# A helical minibinder against lasso peptide biosynthesis B2 protein

The starting design was an 86-residue minibinder with three helices, set against lasso peptide biosynthesis B2 protein from Micrococcales. Nothing was tested at the bench: all structures and all effects on binding came from computation.

Target sequence: MSEVLPETPARLTFIERVQVQAALIGARAIQGRSPDKMRTWLERVATGAAPASYAETKLARDQVLTVSAYCRGGTACLLRSIAVALVCRQRSTWPTWAVGVLAVPPFAAHAWVEAEGRIVDEPMDETDYKAFFKVQPSRRPSLRPVELPNASREEVQP

Starting design: MSEEDYPKKKLSKEEITLIKMFLSYMEKEAKKEEKEGGVVEELLEKTRELKRVLRYRASPEEQRIYLFFLLEEMRERFERHGLRLQ

In silico complex, binder last:
Amino acid sequence: MSEVLPETPARLTFIERVQVQAALIGARAIQGRSPDKMRTWLERVATGAAPASYAETKLARDQVLTVSAYCRGGTACLLRSIAVALVCRQRSTWPTWAVGVLAVPPFAAHAWVEAEGRIVDEPMDETDYKAFFKVQPSRRPSLRPVELPNASREEVQP
Amino acid sequence: MSEEDYPKKKLSKEEITLIKMFLSYMEKEAKKEEKEGGVVEELLEKTRELKRVLRYRASPEEQRIYLFFLLEEMRERFERHGLRLQ
């Protein structure tokens, strides 16, 4: 009953369909790991990726939901969210992958993706969730970015 | 028995997996800070309590209420020791 449908059914090119299928396979493999390894694996995969835009993440999500009837299910949030992130990764980006809980009782746990600080099209209000743990793109908000003396050489790998 | 709402449903396999992720993450972060004393012990105590809630014959609604407050308490204790979730 609580299926999640693509907001805009996507026409996928052949390459996009391959990307989505590969992401679904990878997401199933990650989901089959122990919880700790899933987190570690996702952190590793996110390394080096630029932050995905909202539009990119929403497109990836619509494509996953178009291809996979299973990911439309109300209990598929873990597979769905991982698959969306892996589609973005194949496109050289990463949305923030998040897991968390409802902010008010009763307990409910959910997995989702965010882009530009917003939850992308999950069936719940973004203000109702408190993230427990996020896997962000590899950017570091407090990286001693310009304070590093050698960083001023631009790390121009000449 | 027509509680069709969220509180009536048993924890999904995905929710159980996510709870285990939360516990594993907190345990690993607390172990990095073990030198400050009992944070790991506090988290292990709460982890055991959480596992008891998951095993009891309490209704799904009761389990979800207990889990909410237990996880909020664990988050507060985690942050009191200078550790951050996320």
């Amino acid at each position: 009953m609580s299926e999640v449908l693509p907001e805009t059914p996507a026409r996928l090119t052949f390459i996009e369909r391959v990307q989505v299928q590969a992401a679904l396979i990878g997401a199933r493999a990650i989901q089959g790991r122990s919880p700790d390894k899933m987190r570690t694996w996702l952190e590793r995969v996110a390394t080096g990726a630029a932050p995905a835009s909202y539009a990119e993440t929403k497109l990836a999500r619509d494509q996953v939901l178009t291809v996979s009837a299973y990911c439309r299910g109300g209990t598929a949030c873990l597979l769905r969210s991982i698959a969306v992130a892996l589609v973005c990764r194949q496109r050289s980006t990463w949305p923030t992958w998040a897991v968390g809980v409802l902010a008010v009782p009763p307990f409910a746990a959910h997995a989702w993706v965010e882009a530009e600080g917003r939850i992308v099209d999950e069936p719940m209000d973004e203000t109702d969730y408190k993230a427990f743990f996020k896997v962000q793109p590899s950017r570091r908000p407090s990286l001693r970015p310009v304070e590093l003396p050698n960083a001023s050489r631009e790390e121009v790998q000449p | 028995m027509s509680e069709e709402d969220y509180p009536k449903k048993k924890l999904s396999k995905e929710e159980i997996t996510l709870i285990k992720m939360f516990l594993s993450y907190m345990e690993k972060e607390a172990k990095k800070e073990e030198k400050e004393g009992g944070v790991v012990e506090e988290l292990l105590e709460k982890t055991r309590e959480l596992k008891r809630v998951l095993r009891y014959r309490a209704s799904p609604e009761e389990q979800r209420i207990y889990l909410f407050f237990l996880l909020e308490e664990m988050r507060e204790r985690f942050e009191r020791h200078g550790l951050r979730l996320q």

The binder's helix 1 lay across the target's helices and strands, with E14 hydrogen bonding to the backbone of target A76, C77 and L78. Helix 3 rested on the target loop from A103 to F107 and reached F132. Below, swapped residues always belong to the binder, and the residues they touched belong to the target.

## The binder's helices and the target's F107 loop

The first mutant combined E15T, M21L, F68N and E72R. E15 had hydrogen bonded to the A109 backbone, M21 had touched P35, M38 and W97, F68 had covered the F107 loop, and E72 had formed a salt bridge with K130. Predicted binding was far weaker, and no reliable pose emerged. Lost aromatic packing and a positive charge facing K130 were plausible causes, though neither was tested alone.

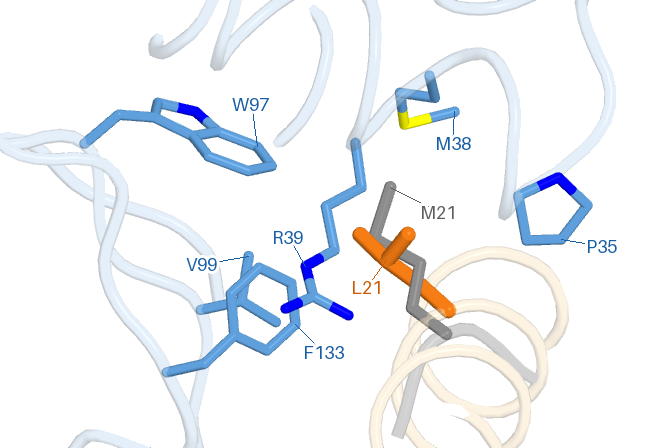
M21L near target P35, M38 and W97, with the old side chain gray, the new one orange and target residues blue. Here and below, any dashes link polar atoms that lie close in one sampled model; the discussion ignores those that don't recur across predictions.

F69Y added a hydroxyl to a helix 3 ring that lay against P105. It was predicted to improve binding and became the running best. The tyrosine kept that contact, and binder Y6 gained a hydrogen bond to the P106 backbone, but the contacts did not clearly explain the benefit.

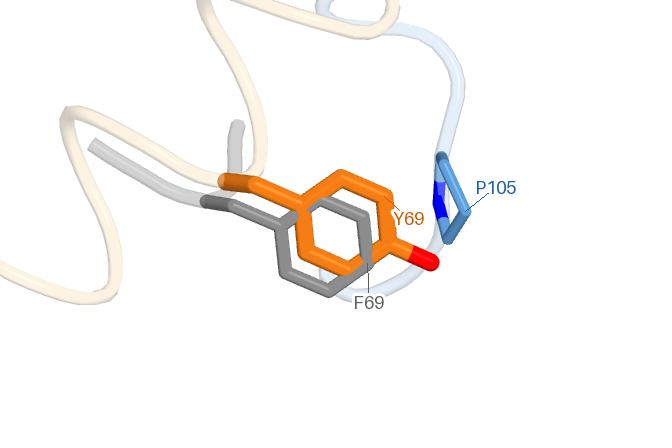
F69Y beside target P105.

Next came E3N, E49L, I65V and L71K. E3 had grazed the target's N-terminus, E49 in helix 2 had no lasting contact, I65 had brushed P106, and L71 had leaned on F107. The mutant was predicted to bind more tightly, and all four swaps were kept. The pose shifted: L49 settled against V101, A103, K130 and F132, and binder Y25 and K46 also reached F132, while the other three new residues made no stable contact. Leucine probably suited this largely nonpolar patch better than glutamate, although its share of the gain was not isolated.

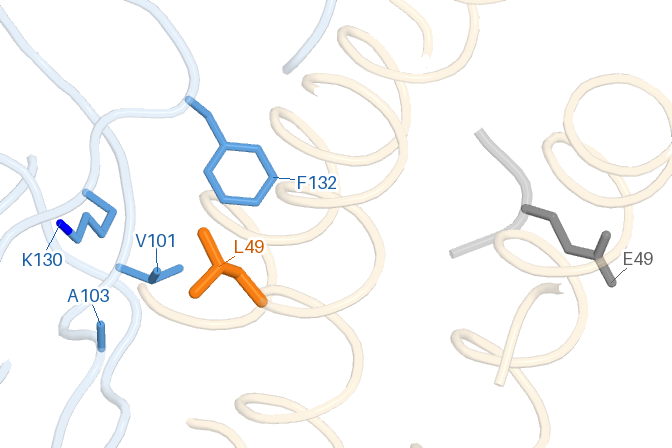
E49L with target V101, A103, K130 and F132, the old binder superimposed on the new pose.

## The target's strands and the surface around F132

L18F enlarged a helix 1 residue that sat on V99, A109 and H110. Predicted binding was much weaker. The ring additionally reached L78 and A111, but the binder moved, and its E14 and M26 lost contact with A76 and F132, respectively. The site seemed too tight to take phenylalanine without disturbing the rest of the interface.

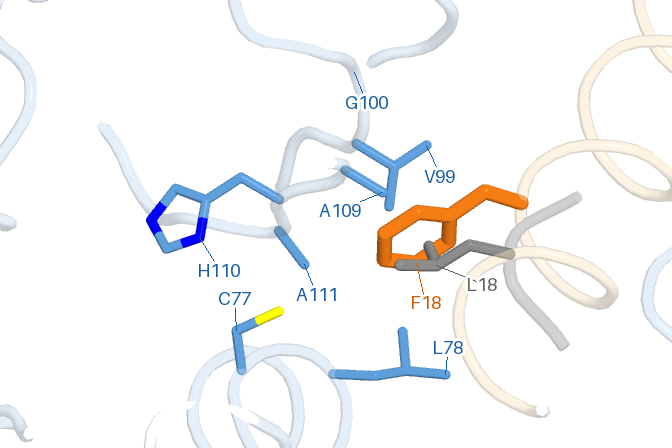
L18F among target L78, V99, A109, H110 and A111.

L50A shortened a helix 2 side chain that touched F132. This swap alone was predicted to impair binding severely, leaving no dependable pose. Leucine likely supplied nonpolar bulk that alanine could not, against F132 and perhaps between the binder's own helices.

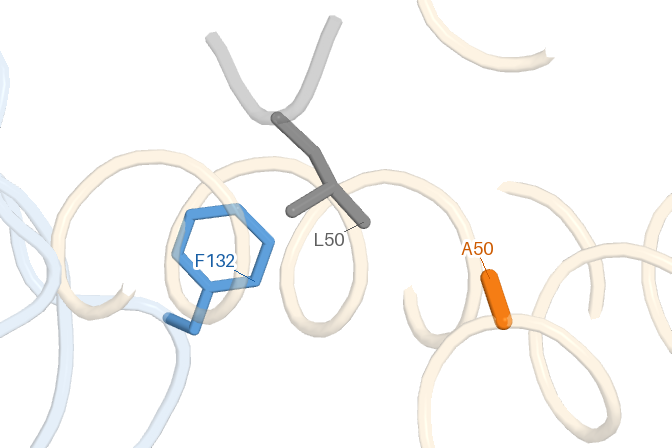
L50A near target F132, with the mutant overlaid on the earlier design's pose.

Another mutant carried E14F, L18M, R52F and V53M. E14 had hydrogen bonded to the backbone of C77, L78 and L79, and L18 had sat on the strands. R52 had bonded to the A103 backbone, and V53 had touched V101. Predicted binding was far weaker, with no trustworthy pose. Phenylalanine cannot replace either set of hydrogen bonds, which may have mattered, but the four effects could not be separated.

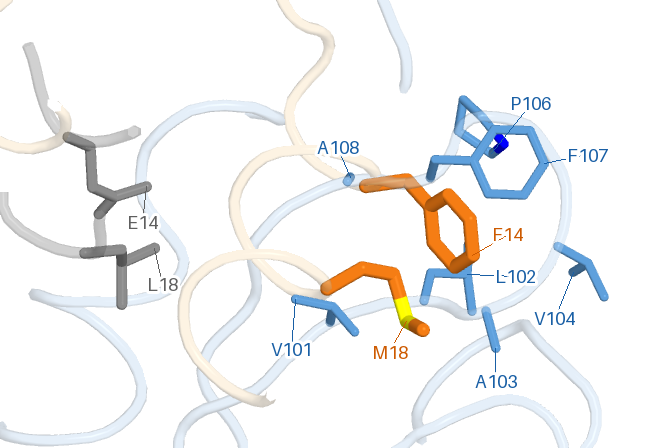
The E14F and L18M mutant overlaid on the earlier pose, with target V101, A103, P106 and F107.

R57Y replaced a helix 2 arginine that hydrogen bonded to the P106 backbone and touched A108. The mutant was predicted to bind much more weakly. Tyrosine lay against P106, F107 and A108 but made no hydrogen bond, and binder R52 lost its bond to A103. A long, flexible donor apparently suited this loop better than extra ring packing.

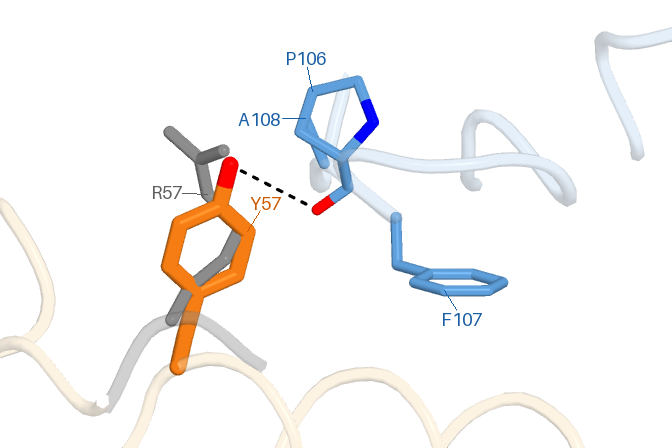
R57Y against target P106, F107 and A108.

F22L, G38E and R64K were made together. F22 had spanned V99, G100, V101, A109 and F132, whereas G38 and R64 had no persistent contact. Predicted binding was stronger, and this became the running best. L22 retained V99, G100 and F132, binder L18 and M21 gained L78, and V53 gained F107. The smaller residue may have let the helices seat better, though E38 and K64, still away from the target, could have helped indirectly.

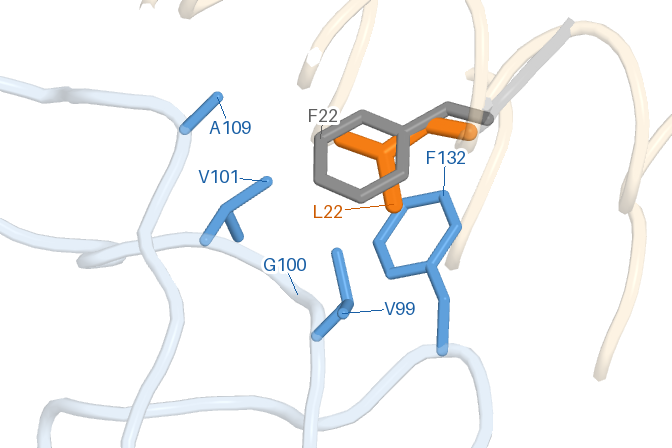
F22L over target V99, G100, V101, A109 and F132.

The following mutant had I19L, S24N, K46N and Y56F. I19 had skimmed A109, S24 had hydrogen bonded to D36, K46 had bonded to the F132 backbone, and Y56 had rested on P106 and F107. The set was predicted to impair binding. L19 touched A109 and F56 kept the loop contacts, but N24 lost the D36 bond and N46 bonded to K130 instead of F132. Those polar changes, along with binder M21 leaving L78 and V99, might have accounted for the decline.

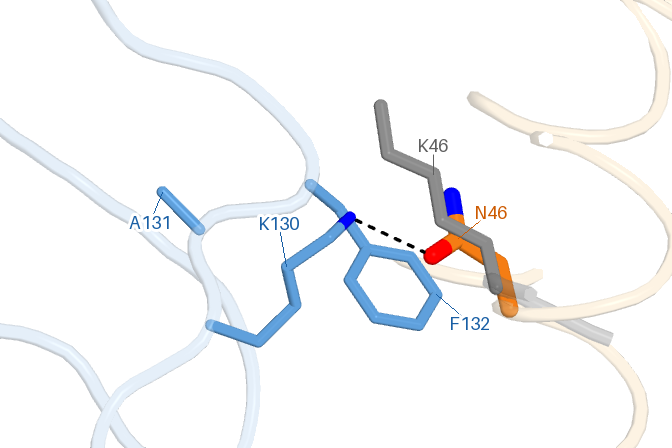
K46N beside target K130, A131 and F132.

## Helix 1 and the binder's tail

E14I, I19L, L22Y and V53F formed one mutant. E14 had bonded to Q31 and the backbone from C77 to L79, and I19 had only brushed A109. L22 had covered V99, G100 and F132, and V53 had met V101, F107 and A108. Predicted binding was far weaker. In a shifted pose, I14 lay on C77, A109 and H110 without hydrogen bonds, Y22 moved to F132 and F133, and binder L18 lost its previous partners. Removing a polar anchor while adding two rings probably unseated helix 1.

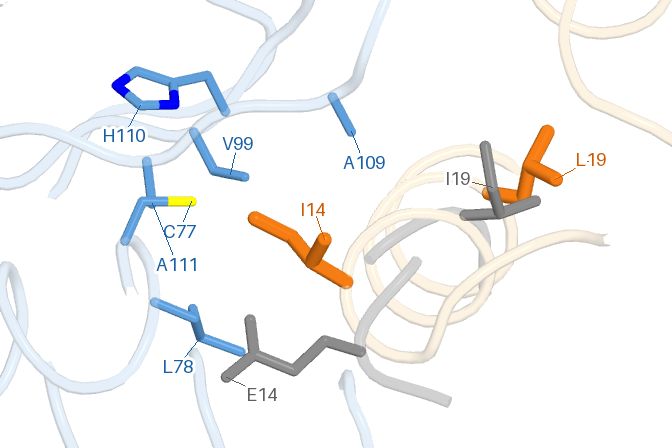
E14I and I19L near target C77, L78, A109 and H110, with the old binder laid over the new pose.

T17I changed a residue resting on L78. Predicted binding was essentially unchanged, and the swap was not kept. Isoleucine touched the same target residue, suggesting that either branched side chain could serve here.

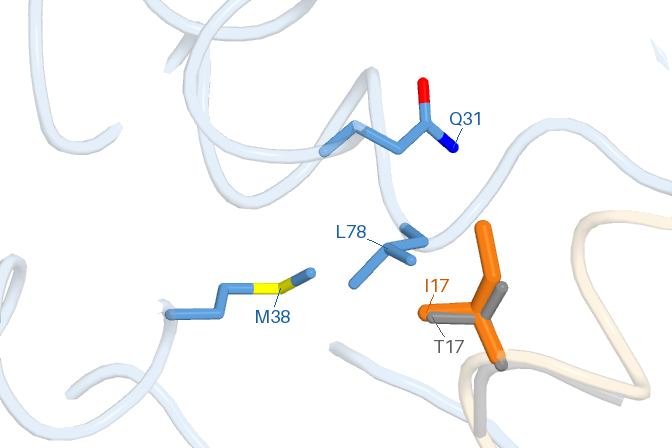
T17I near target Q31, M38 and L78.

T17I then appeared with E15R and L83F. T17 had touched L78, while E15 and the tail residue L83 had no lasting contact. This combination was predicted to impair binding strongly. R15 bonded to the A109 backbone, I17 added M38, and F83 stayed clear of the target, but binder M21 lost L78 and V99. Since T17I alone had been neutral, the other swaps or their interplay with it seemed responsible.

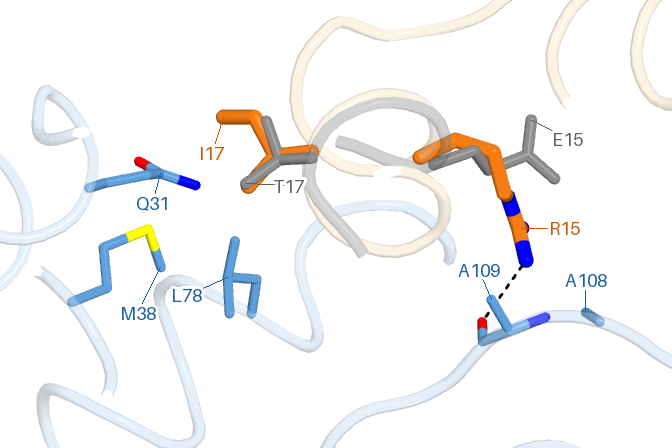
T17I and E15R with target M38, L78, A108 and A109.

E14D, L18A, S24A and R57M came as a set. E14 had bonded to Q31 and the backbone from C77 to L79, L18 had touched L78, A109 and H110, and S24 and R57 had bonded to D36 and the P106 backbone, respectively. The mutant was predicted to bind far more weakly. The shorter D14 missed C77, A18 reached only L78, and A24 and M57 made no hydrogen bonds. These losses probably added up.

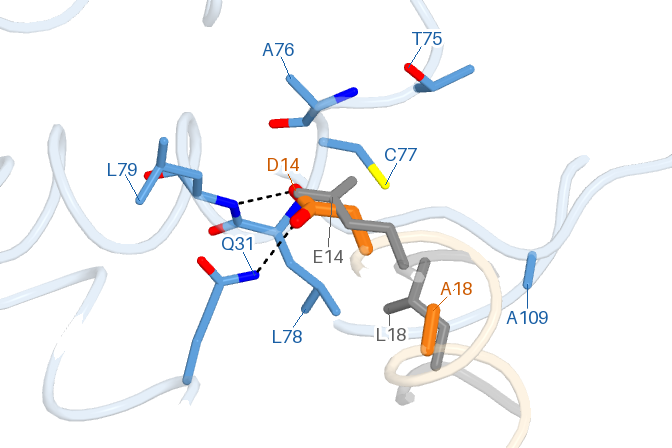
E14D and L18A near target Q31, C77, L78, L79 and A109.

E14D was also combined with L22Y, L49F and Y69F. E14 had held Q31 and the same backbone stretch, L22 had met V99, G100 and F132, and L49 had met V101, K130 and F132. Y69 no longer had a stable contact. Predicted binding was much weaker, and the pose was uncertain. Two new rings may have crowded F132 while the shorter acid gripped less well.

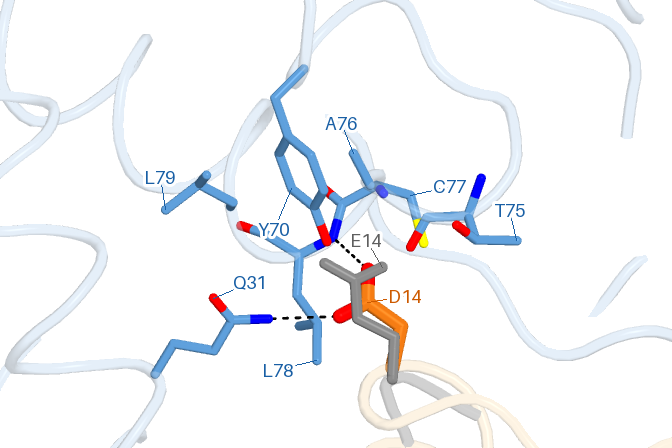
E14D with target Q31, C77, L78 and L79.

L85I altered a tail residue that had no steady contact in the running best. It was predicted to leave binding about the same and was not adopted. Isoleucine also stayed off the target, which likely explained the indifference.

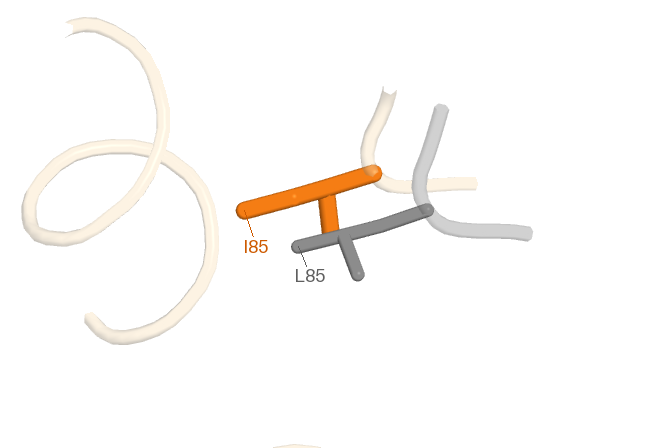
L85I, with no target residue near enough to show.

L22A, Y25E and V53A made up another mutant. L22 had touched V99, G100 and F132, Y25 had lain on F132 and F133 with a hydrogen bond to the F132 backbone, and V53 had met V101, F107 and A108. Predicted binding was weaker. E25 formed a salt bridge with R39, but A22 kept only F132 and A53 hardly reached F107. The new charge pair apparently did not make up for the lost packing.

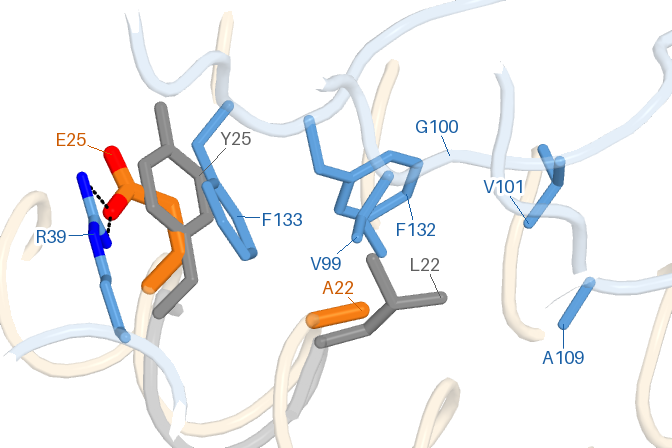
Y25E and L22A with target R39, V99, F132 and F133.

## The resulting interface

The best design overall carried E3N, F22L, G38E, E49L, R64K, I65V, F69Y and L71K. It was predicted to bind far more tightly than the start, through a confidently modelled interface made by helices 1 and 2.

Final design: MSNEDYPKKKLSKEEITLIKMLLSYMEKEAKKEEKEGEVVEELLEKTRLLKRVLRYRASPEEQKVYLFYLKEEMRERFERHGLRLQ

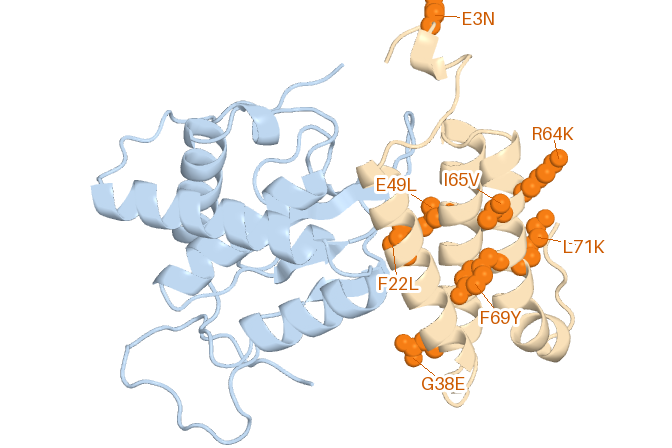
The final complex, with the target pale blue, the binder pale orange and side chains that differ from the start as orange spheres.

The predictions favored a nonpolar center of moderately sized binder side chains. L18 and M21 covered target L78 and the neighboring strands, L22, L49 and L50 gathered around target F132, and V53 met target V101 and F107. Binder Y25 and M26 added packing on F132, and Y56 on the F107 loop. Single swaps argued most directly against a ring at position 18, alanine at 50 and tyrosine at 57, whereas positions 17 and 85 tolerated isoleucine.

Around that center, the predictions favored hydrogen bonding side chains of the right reach: binder E14 to target Q31 and the backbone from C77 to L79, S24 to D36, K46 to the F132 backbone, and R57 to the P106 backbone. On the less direct evidence of combined swaps, they disfavored shortening these residues or making them nonpolar, and putting either bulky rings or alanine at positions 22 and 53.